A helical minibinder on the acidic face of a DPANN nucleotidyl transferase domain

The most distinctive feature of this site is an aspartate that sits one residue away from a second aspartate on the same strand, so the target shows a binder a compact patch of negative charge. The target is a polymerase nucleotidyl transferase domain-containing protein from the DPANN group, and in this enzyme family such a pair typically helps hold catalytic metal ions. The binder is a 77-residue helical minibinder. Structures and binding effects alike are computed from models, and none has been tested at the bench.

Target sequence: MTNISQKVLYSLDVLVPFTRNYAQKIHASELSRQLHLPQRTVSRKIELLENAHLLQYQKKGRNKYYFFNLQKTISISLITIIECYKEIQFTLQHPQVALLLKELSTHCPIILFGSYAKGKETSHSDLDLVLFSEEKKELQQIITKYPFQVQPQWVSFRLFEKRLREAQPLAKEIIKDHLLFGEKERLISLFKRYCHQ

Starting binder sequence: SQLIRDLRRLIRELESDPKWADVVEKVEMAKLRVQFAGGFDGQEAFARLDEAVRRGDPAASRERARVLRREAADASQ

Modelled complex:
Amino acid sequence: MTNISQKVLYSLDVLVPFTRNYAQKIHASELSRQLHLPQRTVSRKIELLENAHLLQYQKKGRNKYYFFNLQKTISISLITIIECYKEIQFTLQHPQVALLLKELSTHCPIILFGSYAKGKETSHSDLDLVLFSEEKKELQQIITKYPFQVQPQWVSFRLFEKRLREAQPLAKEIIKDHLLFGEKERLISLFKRYCHQ
Amino acid sequence: SQLIRDLRRLIRELESDPKWADVVEKVEMAKLRVQFAGGFDGQEAFARLDEAVRRGDPAASRERARVLRREAADASQ
Repeated sequence: MTNISQKVLYSLDVLVPFTRNYAQKIHASELSRQLHLPQRTVSRKIELLENAHLLQYQKKGRNKYYFFNLQKTISISLITIIECYKEIQFTLQHPQVALLLKELSTHCPIILFGSYAKGKETSHSDLDLVLFSEEKKELQQIITKYPFQVQPQWVSFRLFEKRLREAQPLAKEIIKDHLLFGEKERLISLFKRYCHQ
Repeated sequence: SQLIRDLRRLIRELESDPKWADVVEKVEMAKLRVQFAGGFDGQEAFARLDEAVRRGDPAASRERARVLRREAADASQ
């Protein structure tokens, strides 16, 4: 027997597009396009999430534009679950790349960005990674064990936040299209703080 | 900066030609990394990229764009 919490859990997959901007207001038709799901299916799921107070909406004319209910106390937990779901989806699609990212992420938080994060990778694509570590030599030794074309970006959290605050184009691109490996909460908090730019 | 202007110019030159689509993508990413670095002087790396483009060699151009991205990323530390 399906209860309300199970119906909510079945609906969380439609929240993936909202991680491109945690403050994003988006219509069911755009969600349908991004998810490749019928709009009726998307609309039913987002209405369940709104009734559970996980989404809010704003009307513009006859159209409802949905967004995260960020004032609810579980909003960080919810966003973290969805970011983990994205990681799992990537792992199932790219299991050998995911082995590298799992090994790196035991040492530091990792952001995957660029063509792989967008799902537009080709045979010529690089793995664009942000690595939040000063242990460059150790992590480079791990990278060399794998046959991938890795393009690392070594950064501290302090520098990364500065670039977010400056609205630097790469930082904005990373907020929009990313996959997170390892510890996620600090990055989610930064993305939440700077997503309005 | 002059490097950013040069990269924009190269992108505009190549973006309408499908032969260069993959190179354009890599140069766009290189430009983003140069901007992120905030002080990287990559004129030698750009010159090598431009030379590969003038030769009409997309494979060499992709590799030179990768080098430029790597150097910009290393400079941001």

The two aspartates are Asp126 and Asp128. Beside them lie the backbone of His124 and of Val150 to Pro152, then a greasier area formed by Phe160, Pro169 and Leu170. In the starting design, binder helix 2 supplies Lys26, Met29, Leu32, Arg33 and Phe36, while helix 4 supplies Arg62, Arg66, Arg69, Arg70 and Ala73. Arg33 and Arg69 both form salt bridges with Asp128. This design is the first reference.

The first variant carries Arg70Asn, on helix 4. Arg70 hydrogen-bonds to the backbone of Val150 and lies against Pro152. With Arg70Asn on the binder, predicted binding is down against the reference, which stays in place. Asn70 makes only slight contact with Gln151, and the salt bridge from Arg69 to Asp128 is lost as well. The likely reason is size: asparagine is polar but much shorter than arginine.

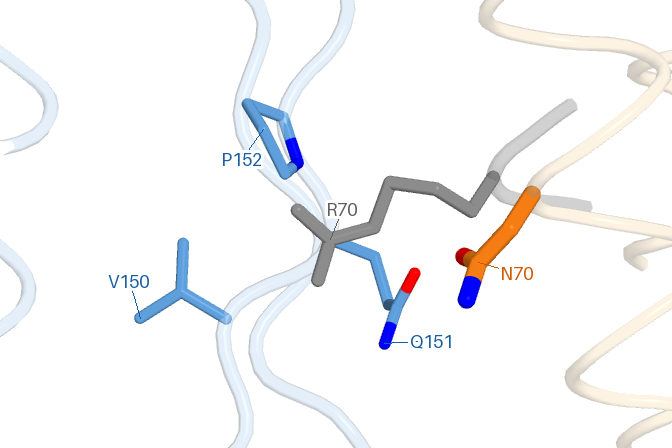
Arg70Asn in close-up, with the old side chain in gray, the new one in orange and target residues Val150, Gln151 and Pro152 in blue. In every panel, a dashed line is a polar contact in that particular model; the text follows the consensus of the predictions, so the two can differ.

Arg70Met tests the same position, again replacing the contacts with Val150 and Pro152. With Arg70Met introduced, the predicted affinity of the binder for the target falls a long way, and the reference is unchanged. The model does not settle on a trustworthy placement, so no new contacts can be read. Methionine is long but uncharged and cannot replace arginine's hydrogen bonding, which probably contributes.

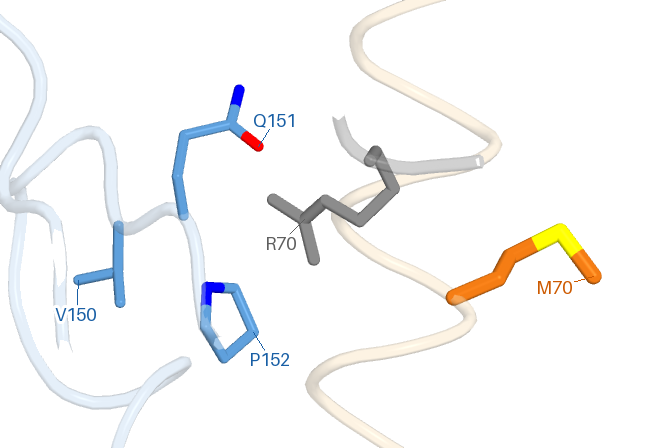
Arg70Met laid onto the earlier design's pose, near target residues Val150, Gln151 and Pro152.

The next variant is Phe36Trp, on helix 2. Phe36 sits against Gln153, Val155, Phe160, Arg163 and Leu170 of the target, and its backbone hydrogen-bonds to Arg163. For Phe36Trp, binding to the target rises, per the model, and this variant becomes the reference. Trp36 keeps most of those contacts, gives up Val155 and gains Ala171. Binder Asp22 also now reaches Thr122 and His124. A larger aromatic surface over a mostly greasy area is a plausible reason.

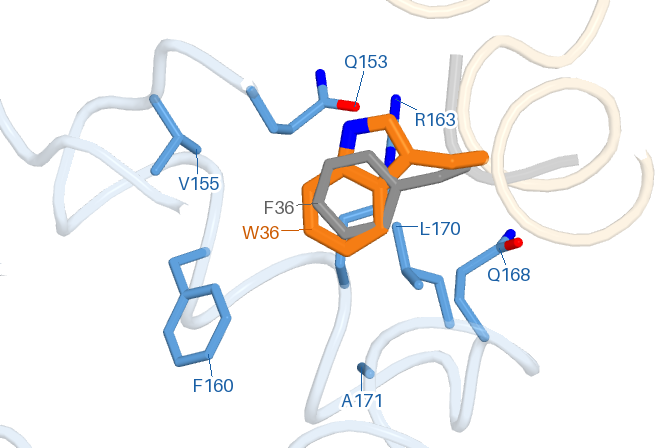
Phe36Trp among target residues Gln153, Val155, Phe160, Arg163, Leu170 and Ala171.

Ala59Glu changes a helix 4 residue with no steady contact to the target. With Ala59Glu on the binder, predicted binding is flat against the reference, which is kept. Glu59 makes no steady contact either, so the small effect is probably a matter of distance from the interface.

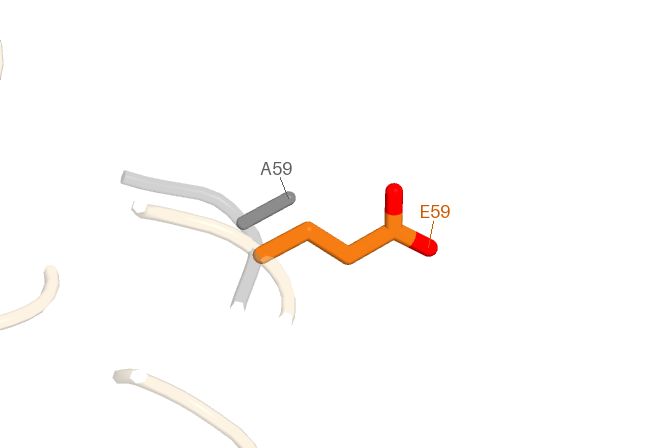
Ala59Glu, with no target residue close enough to be drawn.

Met29Phe + Arg33Lys edits two helix 2 residues. Met29 rests on Phe113 and Gly114. Arg33 forms a salt bridge with Asp128 and hydrogen-bonds to Gln153 and to the backbone of Gln151 and Pro152. With the pair introduced, the predicted affinity of the binder for the target holds steady, and the reference is kept. Phe29 retains its neighbors and adds Glu173, while Lys33 has only weak contacts. A gain at one position may offset a loss at the other, but the pair cannot show it.

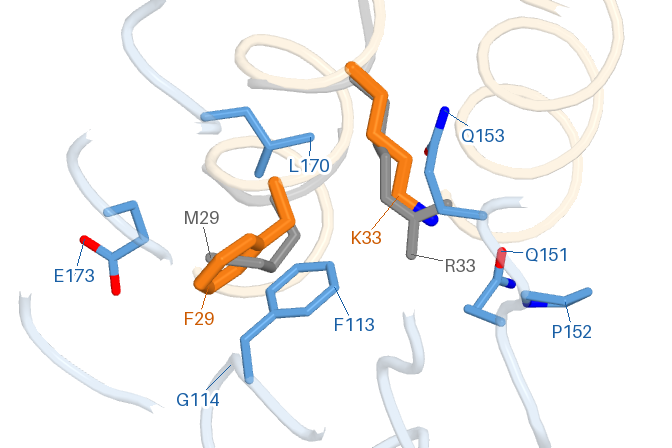
Met29Phe and Arg33Lys near target residues Phe113, Gly114, Gln151, Pro152, Gln153 and Glu173.

Arg62Gln + Arg66Glu alters two helix 4 arginines. Arg62 lies against His124, and Arg66 forms a salt bridge with Asp126. For this pair, binding to the target drops sharply, per the model, and the reference stands. The predicted pose is too uncertain to yield contacts. A glutamate facing Asp126 would put like charges together, a likely problem, though the share owed to each substitution is unknown.

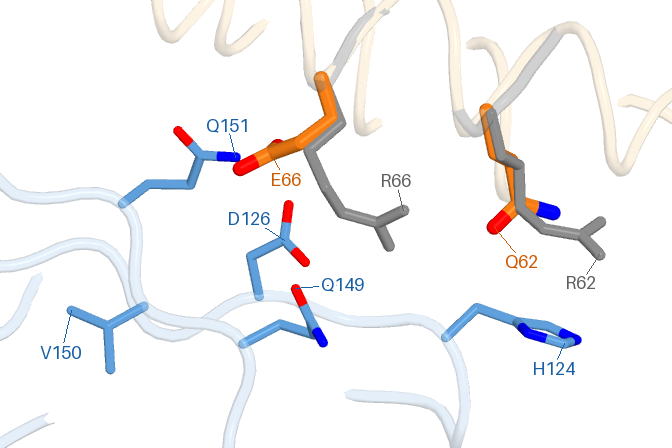
Arg62Gln and Arg66Glu laid onto the earlier design's pose, near target residues His124, Asp126 and Gln151.

Arg62His + Gln77Trp pairs the same helix 4 position with the binder's last residue. Arg62 touches His124; Gln77 hydrogen-bonds to Lys136 and also contacts Trp154. With both on the binder, predicted binding is far down against the reference, which remains. His62 has no steady contact, and Trp77 meets Glu134 and Trp154 but loses Lys136. Replacing a polar side chain with an indole may cost the link to that lysine, though this pair alone does not separate the two effects.

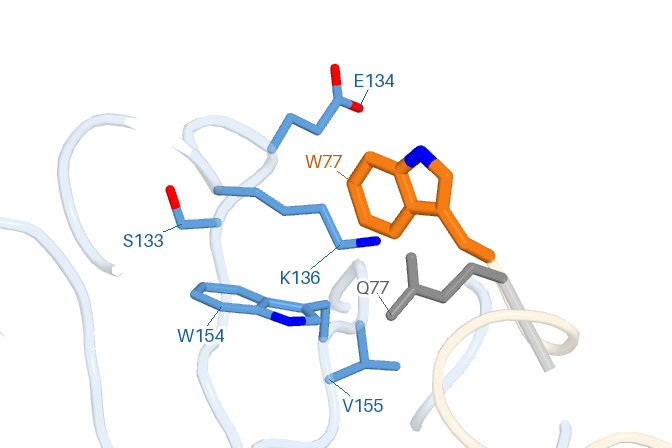
Gln77Trp near target residues Glu134, Lys136 and Trp154.

Lys31Ala removes a helix 2 lysine that has no steady contact with the target. With Lys31Ala introduced, the predicted affinity of the binder for the target falls, and the reference is retained. Ala31 touches nothing either. Arg33 loses its contact with Gln153, and Arg70 its hydrogen bond to the backbone of Val150, but why a distant edit should do this is not clear from the contacts.

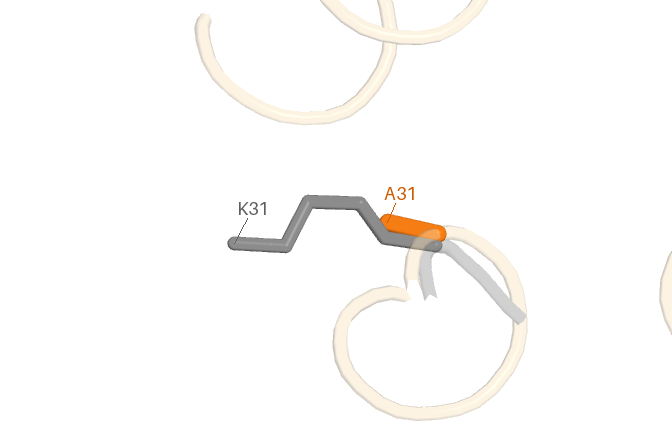
Lys31Ala, with no target residue close enough to be drawn.

Leu32Pro + Gln35Ile changes two more helix 2 positions. Leu32 sits against Pro169, Leu170 and Glu173, and Gln35 against Pro169. For this pair, binding to the target drops steeply, per the model, leaving the reference as it was. No reliable placement emerges. Proline inside a helix tends to disrupt it, which is the likeliest cause, although the isoleucine is not tested separately.

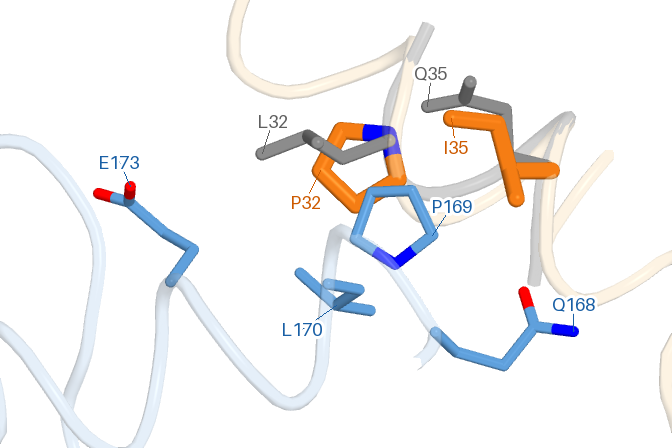
Leu32Pro and Gln35Ile laid onto the earlier design's pose, near target residues Pro169, Leu170 and Glu173.

Asp22Tyr + Arg66Leu joins the start of helix 2 to helix 4. Asp22 hydrogen-bonds to Thr122 and touches His124, and Arg66 forms its salt bridge with Asp126. With both on the binder, predicted binding is down against the reference, which is kept. Tyr22 and Leu66 make only faint contacts, and Arg62 and Arg70 lose theirs. Leucine has no charge to offer Asp126, a plausible part of the loss, but the pair leaves the shares open.

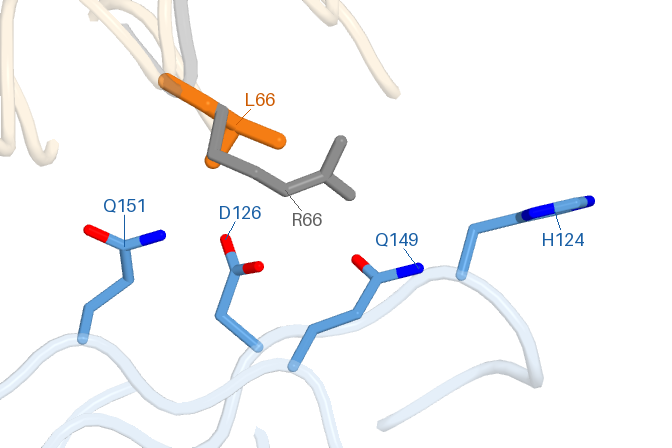
Arg66Leu near target residues His124, Asp126 and Gln151.

Arg62His now appears alone, replacing the arginine that lies against His124. With Arg62His introduced, the predicted affinity of the binder for the target falls, and the reference holds. His62 only grazes His124, while Asp22 and Lys26 lose their contacts there. Histidine's smaller reach is a reasonable explanation. The fall is smaller than when Gln77Trp accompanies it, so the tryptophan appears to add a cost of its own.

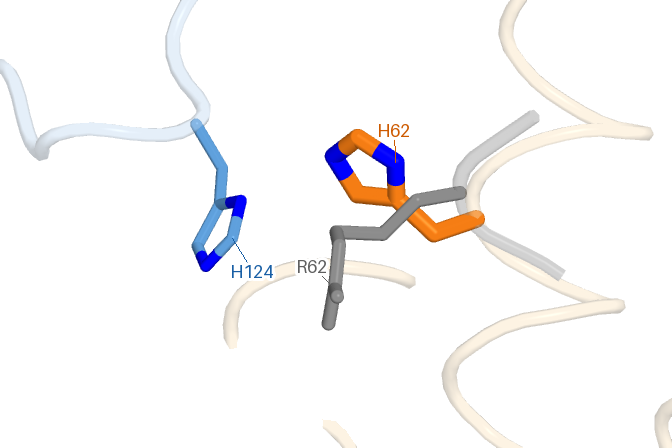
Arg62His beside target residue His124.

Lys26Arg + Gln35Ala edits two helix 2 residues. Lys26 hydrogen-bonds to the backbone of His124, and Gln35 touches Pro169. For this pair, binding to the target drops, per the model, and the reference is unchanged. Arg26 keeps the hydrogen bond and adds a salt bridge with Asp126, so its own contacts do not explain the result. Ala35 loses Pro169, and Asp22 loses His124 and Thr122. The smaller alanine may be part of the cause.

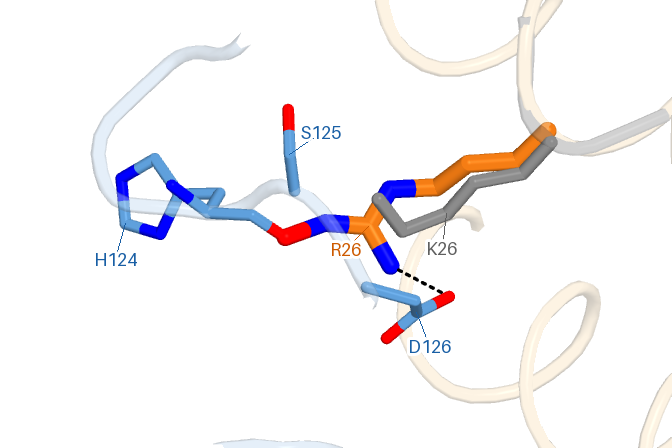
Lys26Arg near target residues His124, Ser125 and Asp126.

Trp36Phe + Arg69Ala returns position 36 to its starting residue and shortens a helix 4 arginine. Trp36 covers Gln153, Phe160, Arg163, Leu170 and Ala171; Arg69 forms salt bridges with Asp126 and Asp128. With both on the binder, predicted binding is up against the reference, and this variant takes its place. Phe36 regains Val155 and loses Ala171, while Ala69 has only a faint contact with Gln151. Ala73 gains Gln153. The contacts do not explain why losing two salt bridges is tolerated, and the pair does not assign the gain.

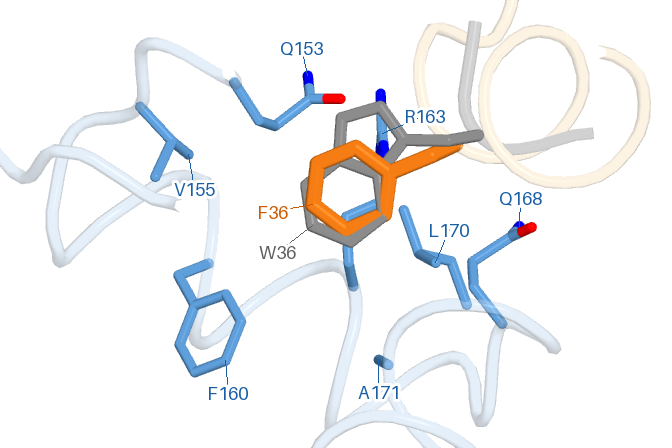
Trp36Phe near target residues Gln153, Val155, Phe160, Arg163, Leu170 and Ala171.

Leu32Ala revisits the helix 2 leucine that lies against Pro169 and Leu170. With Leu32Ala introduced, the predicted affinity of the binder for the target falls, and the reference stays. Ala32 keeps Leu170 but loses Pro169, consistent with too little greasy surface.

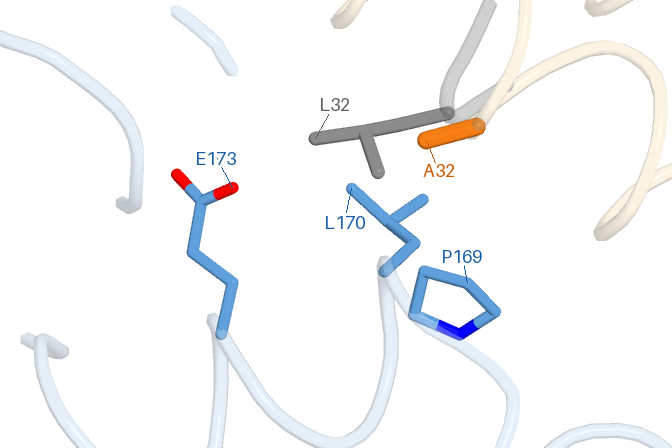
Leu32Ala near target residues Pro169, Leu170 and Glu173.

Ala69Gln works on the helix 4 position where alanine only grazes Gln151. For Ala69Gln, binding to the target rises, per the model, and the variant becomes the reference. Gln69 rests properly against Gln151, Asp22 touches His124 again, and Arg66 hydrogen-bonds to the backbone of His124. A longer, polar side chain suited to a polar neighbor is the probable reason.

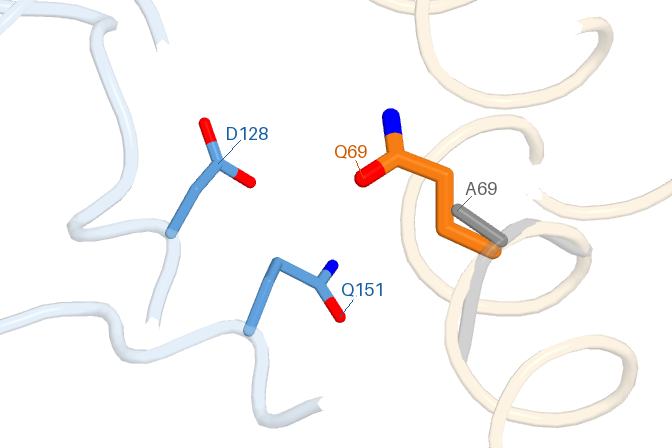
Ala69Gln near target residues Asp128 and Gln151.

This last variant is the best design overall, predicted to bind far better than the start. Because position 36 is phenylalanine again, it differs from the starting sequence only by Arg69Gln.

Final binder sequence: SQLIRDLRRLIRELESDPKWADVVEKVEMAKLRVQFAGGFDGQEAFARLDEAVRRGDPAASRERARVLQREAADASQ

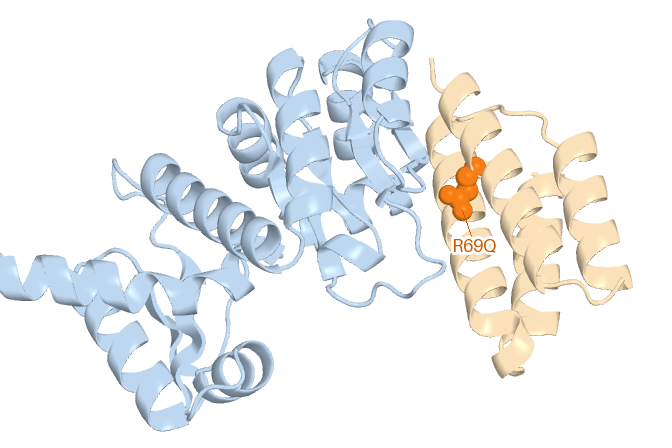
The whole final complex, with the target in pale blue, the binder in pale orange and the side chain that differs from the start as orange spheres.

Taken together, the predictions favor a binder that meets this target with two helices of different character. On helix 2, position 36 wants a large aromatic over Gln153, Arg163 and Leu170; both phenylalanine and tryptophan serve, and nothing else is tried. Position 32 wants leucine against Pro169 and Leu170, since alanine is too small and proline, tested only with a second edit, coincides with a large loss. Arg33 reaches Asp128 and the nearby backbone, but its exchange for lysine is tested only alongside Met29Phe, so its importance stays open. Lys31 is worth keeping, though the contacts do not say why.

On helix 4, the predictions favor arginine at 62, near His124, and a positive charge at 66, facing Asp126; the evidence at 66 comes only from paired edits. Arginine at 70 beats asparagine and methionine in the starting background, although it has no listed contact in the final model. Position 69 is the exception to the charge rule: glutamine is favored over alanine directly and over arginine in the net comparison with the start. The things to avoid are acidic or greasy replacements facing Asp126, proline within helix 2, and a bulky tryptophan at position 77. More positive charge is not automatically better here, even beside two aspartates.